A tryptophan sat on a helix near the end of our target, a NUDIX hydrolase from Planctomycetota, and against it lay a loop of the nanobody we'll be following. Every structure and every effect on binding that I describe came from computational prediction, with nothing measured at the bench.

Here is the target: MPDLWANTRVIGLIQRFDNAYLVCRAAGDPTVPWTFPTGETAPGESCEAAMRRCGESLLGMRLEIDVGQPPIAAVLEGRPMTLRYFFCGVLGERPPQPPRVEHRWVRKDELLTLPVDPLHADVIRWLAQQPL

And here is the starting nanobody, numbered straight along its chain: QVQLQESGGGLVQAGGSLRLSCAASGSSVSSYSMGWYRQAPGKLRELVAAIRRSGNTYYADSVKGRFTISRDNAKNTVYLQMNSLKAEDTAVYYCNAKLYRLPGDLDYWGQGTQVTVSS

In silico complex, binder last:
Amino acid sequence: MPDLWANTRVIGLIQRFDNAYLVCRAAGDPTVPWTFPTGETAPGESCEAAMRRCGESLLGMRLEIDVGQPPIAAVLEGRPMTLRYFFCGVLGERPPQPPRVEHRWVRKDELLTLPVDPLHADVIRWLAQQPL
Amino acid sequence: QVQLQESGGGLVQAGGSLRLSCAASGSSVSSYSMGWYRQAPGKLRELVAAIRRSGNTYYADSVKGRFTISRDNAKNTVYLQMNSLKAEDTAVYYCNAKLYRLPGDLDYWGQGTQVTVSS
Repeated sequence: MPDLWANTRVIGLIQRFDNAYLVCRAAGDPTVPWTFPTGETAPGESCEAAMRRCGESLLGMRLEIDVGQPPIAAVLEGRPMTLRYFFCGVLGERPPQPPRVEHRWVRKDELLTLPVDPLHADVIRWLAQQPL
Repeated sequence: QVQLQESGGGLVQAGGSLRLSCAASGSSVSSYSMGWYRQAPGKLRELVAAIRRSGNTYYADSVKGRFTISRDNAKNTVYLQMNSLKAEDTAVYYCNAKLYRLPGDLDYWGQGTQVTVSS
């Protein structure tokens, strides 16, 4: 139904081509766990458009959407949500605006060593288990 | 499931050129992120070049400006044009097709083709 995807949280699995993924957190607070870049769809906005908008607004990056994963039902802060993960690359020779969040590139075999948002625990385990 | 067959390797003098081909069957190359890897004796396999489903490309620093990856969807084939070859480019070159997904990526590999650069 069209109204269900309007409550979609998009999450970027943004890759550096080899074995690294981008993790981020709010700038200026080192106690916050690392997470993946995320945002919610606006009314009438496709998940792919929301994912690109999140990359630009959070990271100052133009994202190339490779492939979206099947939606997952979740409850976030008591609110029913649909989650959709997207494998992404970063377009571009021209850095856009400065990032609004702290970010780092982490090798996938090192993802389990980070304090990360438990929402993504299964995804992180799956990524970390892939061959280098 | 895709099957990959590399060809075009051989012996070439330093400064020369080769074009590797990776012919795919069973599935379209356009459904995958395609890559060329190489492995020299005693070394780990390394990514040399890749082309995403979108057509966006990546090159290892050691080959930038000398190698070009391209894809021909009508022939279901991926190419690696290798120019200005150096002795350190000597390796077995492997074609890879990757489908990113959760819970795990799918990787398909060819058998490899030998490239030997004589100095």

That tryptophan was Trp126. The binder's CDR3 met it with Leu102 and Pro103, while Tyr100 leaned on the target's Gln15 and Phe87. CDR2 covered the target's Phe17 and offered arginines and small polar side chains to an acidic pair, Glu64 and Asp66. Each variant was compared with the best so far, which I'll call the working design.

The first replacement, L102E, made the binder far less sticky in the prediction. The leucine had nestled among the target's Leu13, Tyr85, Phe87, Val123 and Trp126, with a backbone hydrogen bond to Gln69. With glutamate, no reliable pose emerged, probably because burying a charge in such a greasy pocket costs too much.

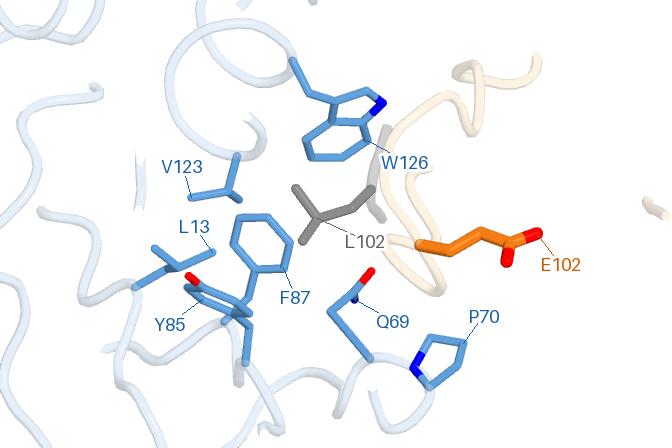
L102E beside target Leu13, Phe87, Val123 and Trp126, with the old side chain gray, the new one orange and the target's residues blue. These views use one predicted model apiece and draw its polar contacts as dashes; only those that persist from model to model count as bonds in the text.

For Y58F with P103N, expected binding was much weaker than the working design's. Binder residue 58 still rested on target Phe17, but asparagine only grazed Trp126, where proline had sat snugly. The binder's Arg52 also lost its hydrogen bond to Gln15, and Arg53 its salt bridge to Asp66. I can't divide the blame between the replacements.

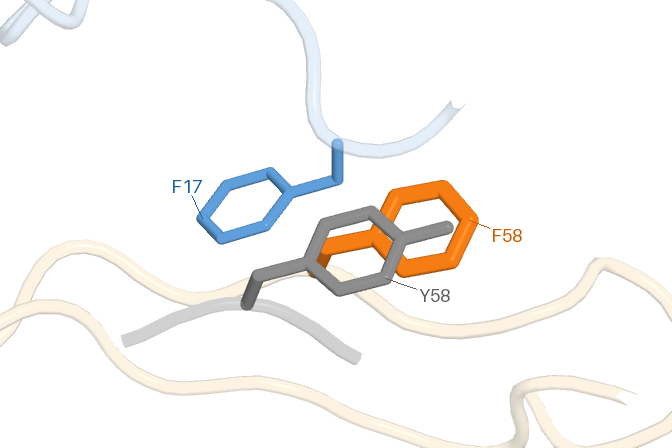
Y58F next to target Phe17.

When L102I and L106N were modeled together, the complex was stabilized. Isoleucine kept the backbone bond to target Gln69 and the nonpolar contacts with Phe87, Val123 and Trp126. Asn106 reached that tryptophan too, where leucine had made no lasting contact. The binder shifted, bringing its Tyr37 onto target Leu132, Leu47 onto Phe17 and Arg52 onto Asp66, while giving up Pro103's packing and hydrogen bonds from Arg53 and Asp105. Either replacement could have driven the gain, and both entered the working design.

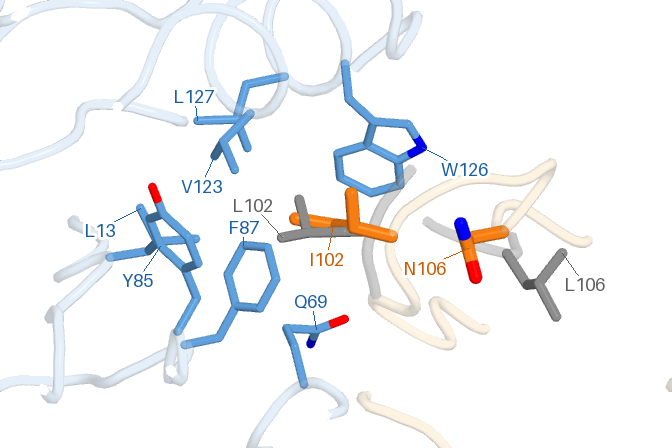
L102I and L106N with target Gln69, Phe87, Val123 and Trp126.

With S33V applied, predicted binding was reduced. Serine and valine alike only brushed target Asp66 from CDR1, though the binder's Leu47 came off Phe17. A hydroxyl may suit an acidic neighbor better than a methyl does, but the local contacts explained little.

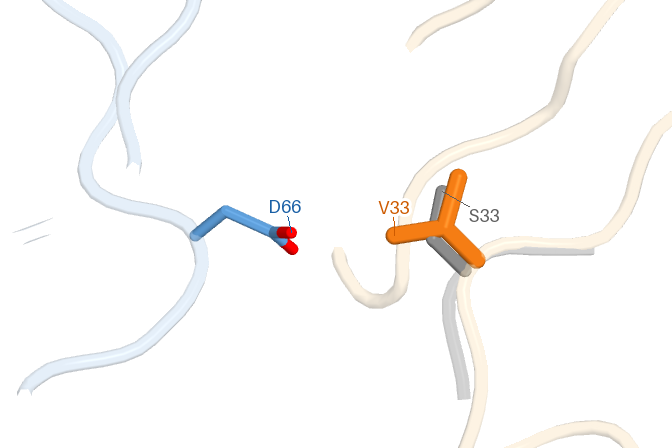
S33V near target Asp66.

My read on Y100F with I102S was a large loss in predicted affinity. The binder no longer found a convincing placement. Phenylalanine lacked the hydroxyl that likely made Tyr100's hydrogen bond to target Gln15, and serine offered little to the pocket isoleucine had filled. Either might have been enough.

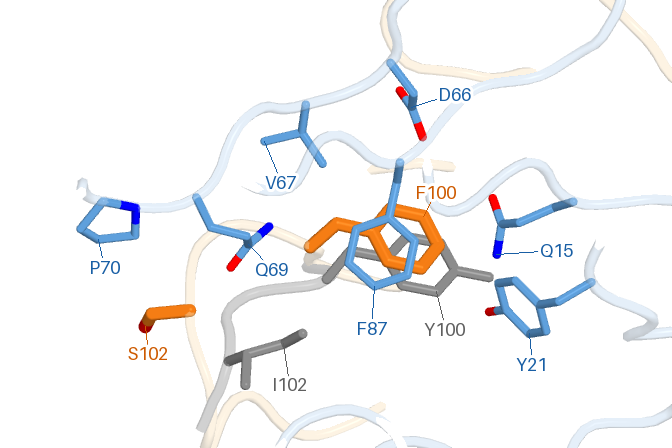
Y100F and I102S laid onto the earlier design's pose, near target Gln15, Gln69 and Phe87.

Y58F and G104R rendered the modeled binder much less sticky. Yet residue 58 stayed against target Phe17, residue 104 kept its backbone hydrogen bond to Trp126, and the binder's Pro103 added another. These contacts didn't account for the drop.

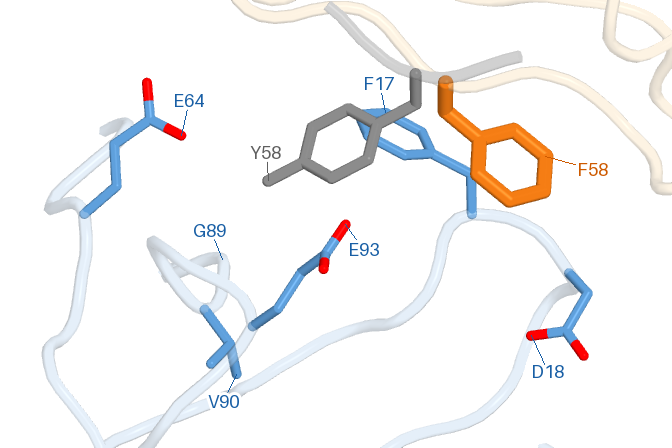
Y58F among target Phe17, Asp18 and Glu64.

For the Y59L variant, expected binding was on par with the working design's. Tyrosine had only skimmed target Phe17, and leucine made no consistent contact, so there was apparently little to lose. The tyrosine stayed.

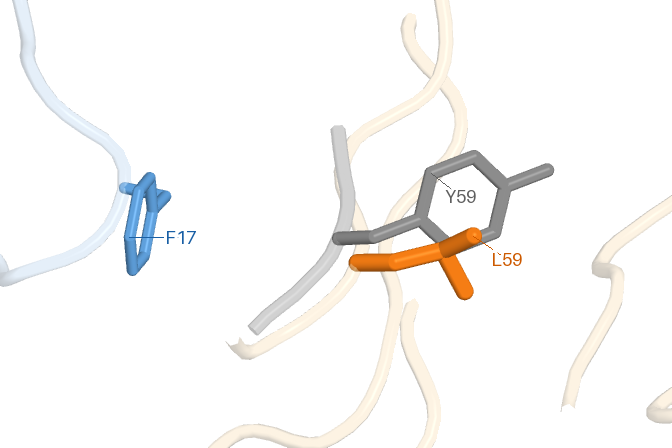
Y59L near target Phe17.

When Y100P was modeled, the complex was severely destabilized, leaving no trustworthy pose. Tyrosine had lain against target Phe87 and hydrogen-bonded to Gln15 and, through the backbone, Gln69. Proline has neither an aromatic ring nor a backbone NH, and it restricts a loop's shape, so it plausibly upset all of these.

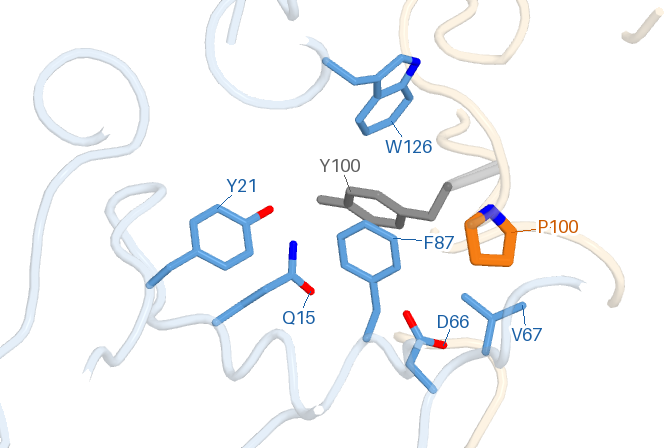
Y100P laid onto the earlier design's pose, beside target Gln15, Val67 and Phe87.

With N56S and Y59E applied, computed binding was enhanced. Serine preserved the hydrogen bond to target Glu64 without asparagine's packing against it, while Glu59 gave up tyrosine's faint touch on Phe17. Perhaps the smaller donor fitted more comfortably, but no new contact explained the gain. Both replacements were carried forward.

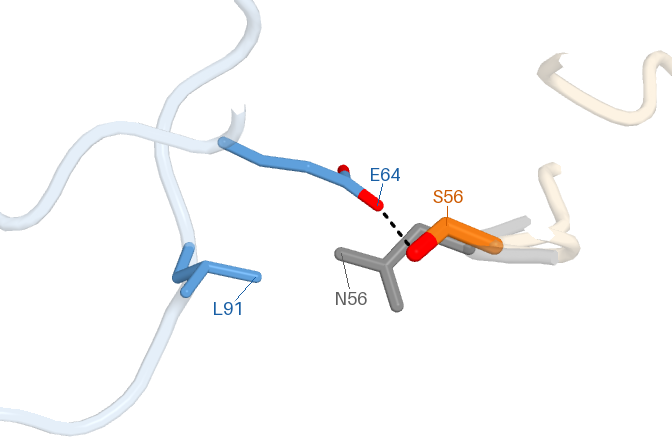
N56S with target Glu64 and Leu91.

I read S54W with N106T as a steep fall in predicted affinity. The binder's Ser54 had hydrogen-bonded to target Glu64, and Asn106 had rested on Trp126; afterward, the binder couldn't be placed with confidence. Tryptophan may have crowded the acidic patch, although threonine could also have disturbed CDR3.

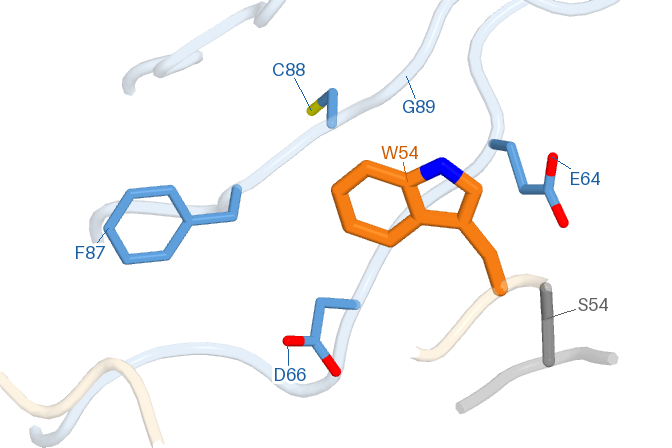
S54W beside target Glu64, Asp66 and Phe87.

K98M and Y100L left the binder far less sticky in the model. Methionine couldn't supply lysine's hydrogen bond to the backbone of target Leu132. Leucine held on to Phe87 and Gln69 and reached Val67, but lost the bond to Gln15. The extra packing, including binder Asp107 against target Pro131, seemed a poor trade for those polar links.

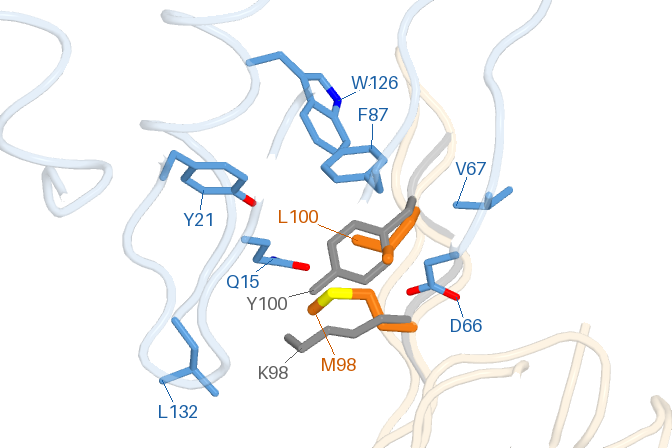
Y100L and K98M with target Gln15, Val67, Phe87 and Leu132.

For Y58F with I102D, expected binding was far weaker than the working design's, and no dependable pose appeared. The binder's Tyr58 had lain on target Phe17, and Ile102 in the nonpolar pocket. I suspected the carboxylate, given what glutamate had done there, but this pair couldn't isolate it.

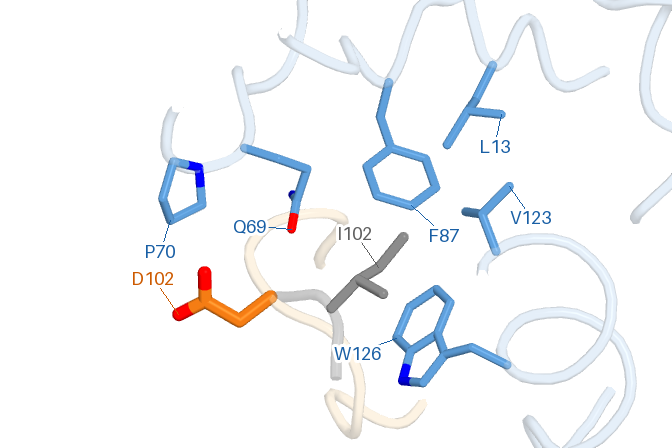
I102D among target Leu13, Phe87, Val123 and Trp126.

When G104L and N106H were modeled, the complex was greatly destabilized. Residue 104 retained its backbone bond to target Trp126, whereas histidine lost asparagine's contact with that tryptophan. New contacts from binder Pro103 to Trp126 and Asp107 to Pro131 didn't compensate. Losing glycine's flexibility may have mattered as well.

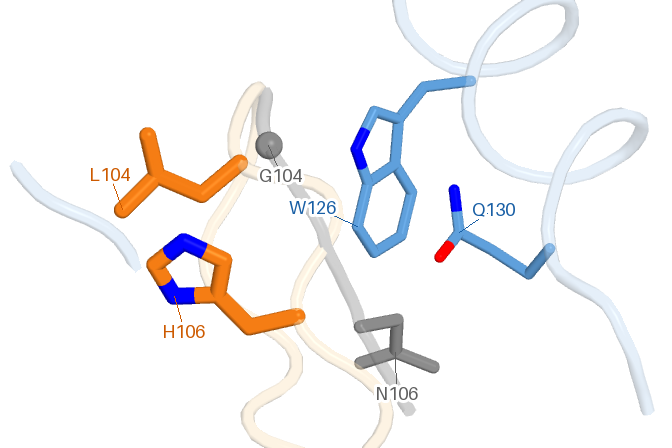
G104L and N106H beside target Trp126 and Gln130.

With S54R and Y100I applied, predicted binding was sharply reduced, and the binder's position became uncertain. Arginine might look attractive beside target Glu64, but serine had already bonded to it with far less bulk. Meanwhile, isoleucine removed the ring and hydroxyl that had faced Phe87 and Gln15. Both loops could have suffered.

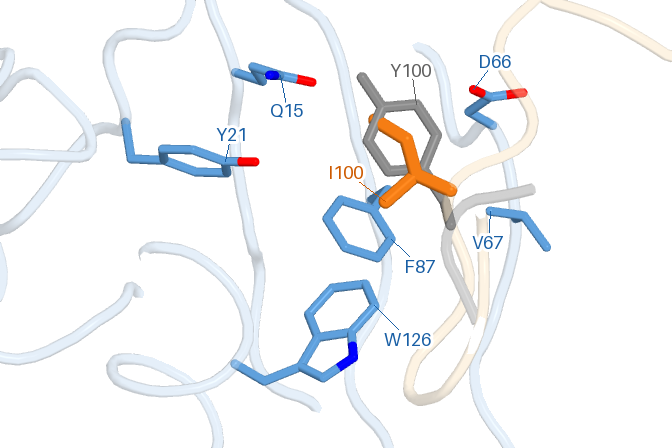
Y100I near target Gln15, Tyr21 and Phe87.

My read on D107N was a gain in predicted affinity, and it joined the working design. Both side chains only skimmed the target's tail around Pro131 and Leu132. The gains came elsewhere: binder Ser33 hydrogen-bonded to target Asp66, Tyr100 settled against Gln15, and Asn106 against Gln130. Removing a negative charge near the end of the target's chain may have let the loop seat better.

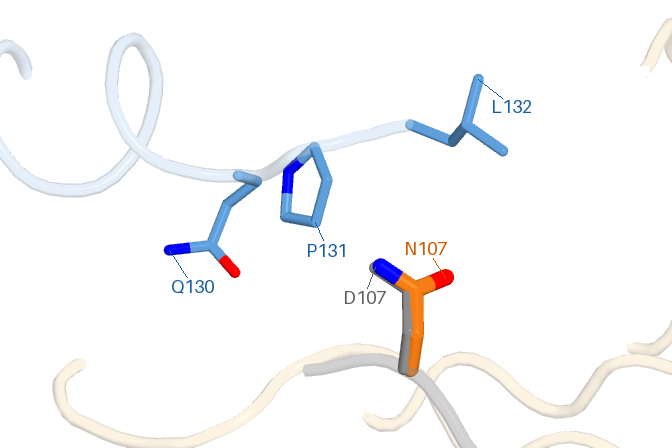
D107N alongside target Gln130, Pro131 and Leu132.

I102D alone rendered the modeled binder far less sticky. Isoleucine's fit against target Phe87, Val123 and Trp126 gave way to no credible pose at all. So aspartate sufficed here without Y58F, presumably because the pocket couldn't repay the cost of stripping water from a charge.

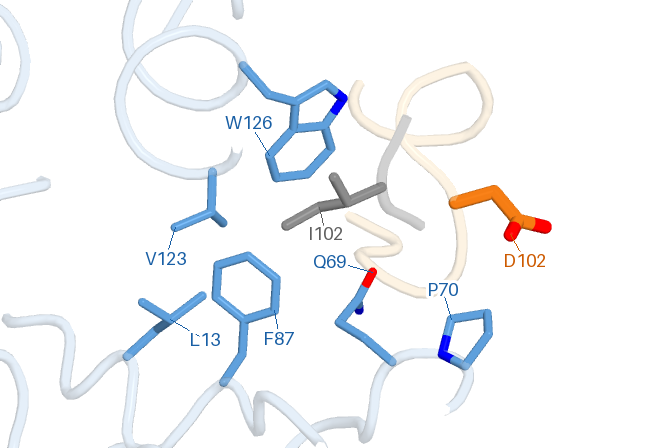
I102D with target Gln69, Phe87, Val123 and Trp126.

For N106F with N107D, expected binding was much weaker. Phenylalanine still met target Trp126 and Gln130, but the restored aspartate lost touch with the tail. Although binder Tyr100 gained Val67, Lys98 let go of Leu132, Arg101 of Pro70, and Gly104 of Trp126. Undoing the helpful D107N probably contributed, and the larger ring may have displaced the loop.

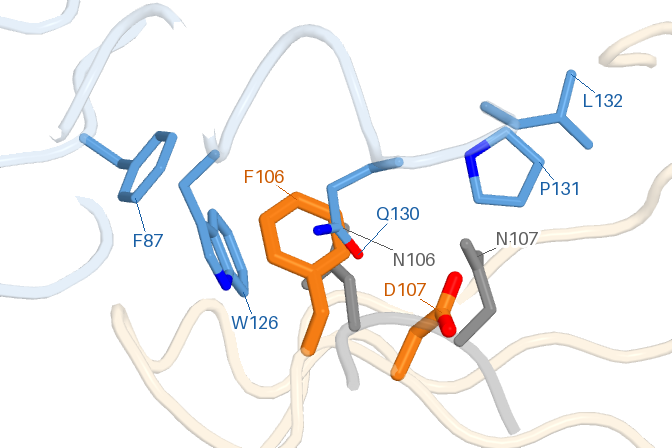
N106F and N107D near target Trp126, Gln130, Pro131 and Leu132.

When I102G and P103D were modeled, the complex was badly destabilized, with no well-defined pose. Glycine left no side chain for the target's pocket, and aspartate put a charge where proline had lightly touched Trp126. The empty pocket was my main suspect, though the two weren't separated.

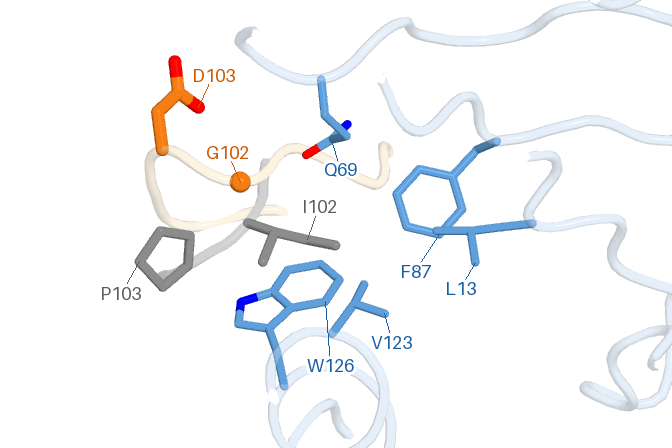
I102G and P103D beside target Phe87, Val123 and Trp126.

The best design overall therefore carried N56S, Y59E, L102I, L106N and D107N, and was predicted to bind far better than the start, with a confidently modeled interface.

Here is its sequence: QVQLQESGGGLVQAGGSLRLSCAASGSSVSSYSMGWYRQAPGKLRELVAAIRRSGSTYEADSVKGRFTISRDNAKNTVYLQMNSLKAEDTAVYYCNAKLYRIPGDNNYWGQGTQVTVSS

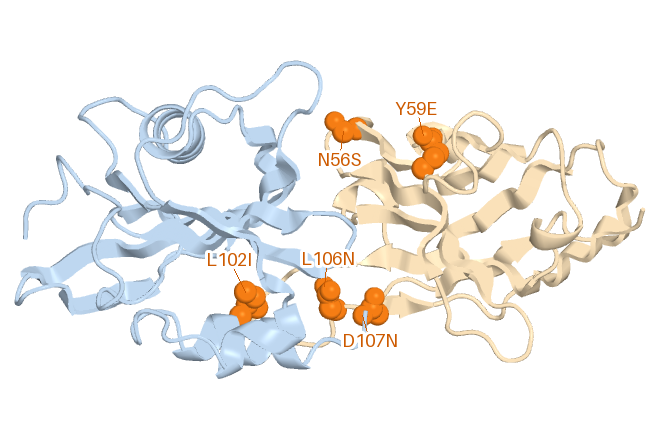
The whole final complex, with the target pale blue, the binder pale orange and the side chains that differ from the start as orange spheres.

So what did this target want? The predictions favored a branched hydrophobic side chain at binder position 102, against the target's Phe87, Val123 and Trp126, and tyrosine at 100, pairing a ring for Phe87 with a hydroxyl for Gln15. Both positions also made backbone bonds to Gln69. Around them, the favored CDR3 had Lys98 holding the target's tail, Gly104 and Asn106 beside the tryptophan, and a neutral amide at 107.

In CDR2, the favored arrangement set the binder's Arg52, Arg53, Ser54 and Ser56 against the target's acidic pair, with Ala50 and Tyr58 covering Phe17. Framework residues helped cover both Phe17 and Leu132.

The predictions argued most clearly against an acid at binder position 102 or proline at 100, and less strongly against valine at 33. Bulk at 54 or 104, a tiny side chain at 102 and phenylalanine at 58 also deserve caution, though each fared poorly only in the company of another replacement and was never tried alone.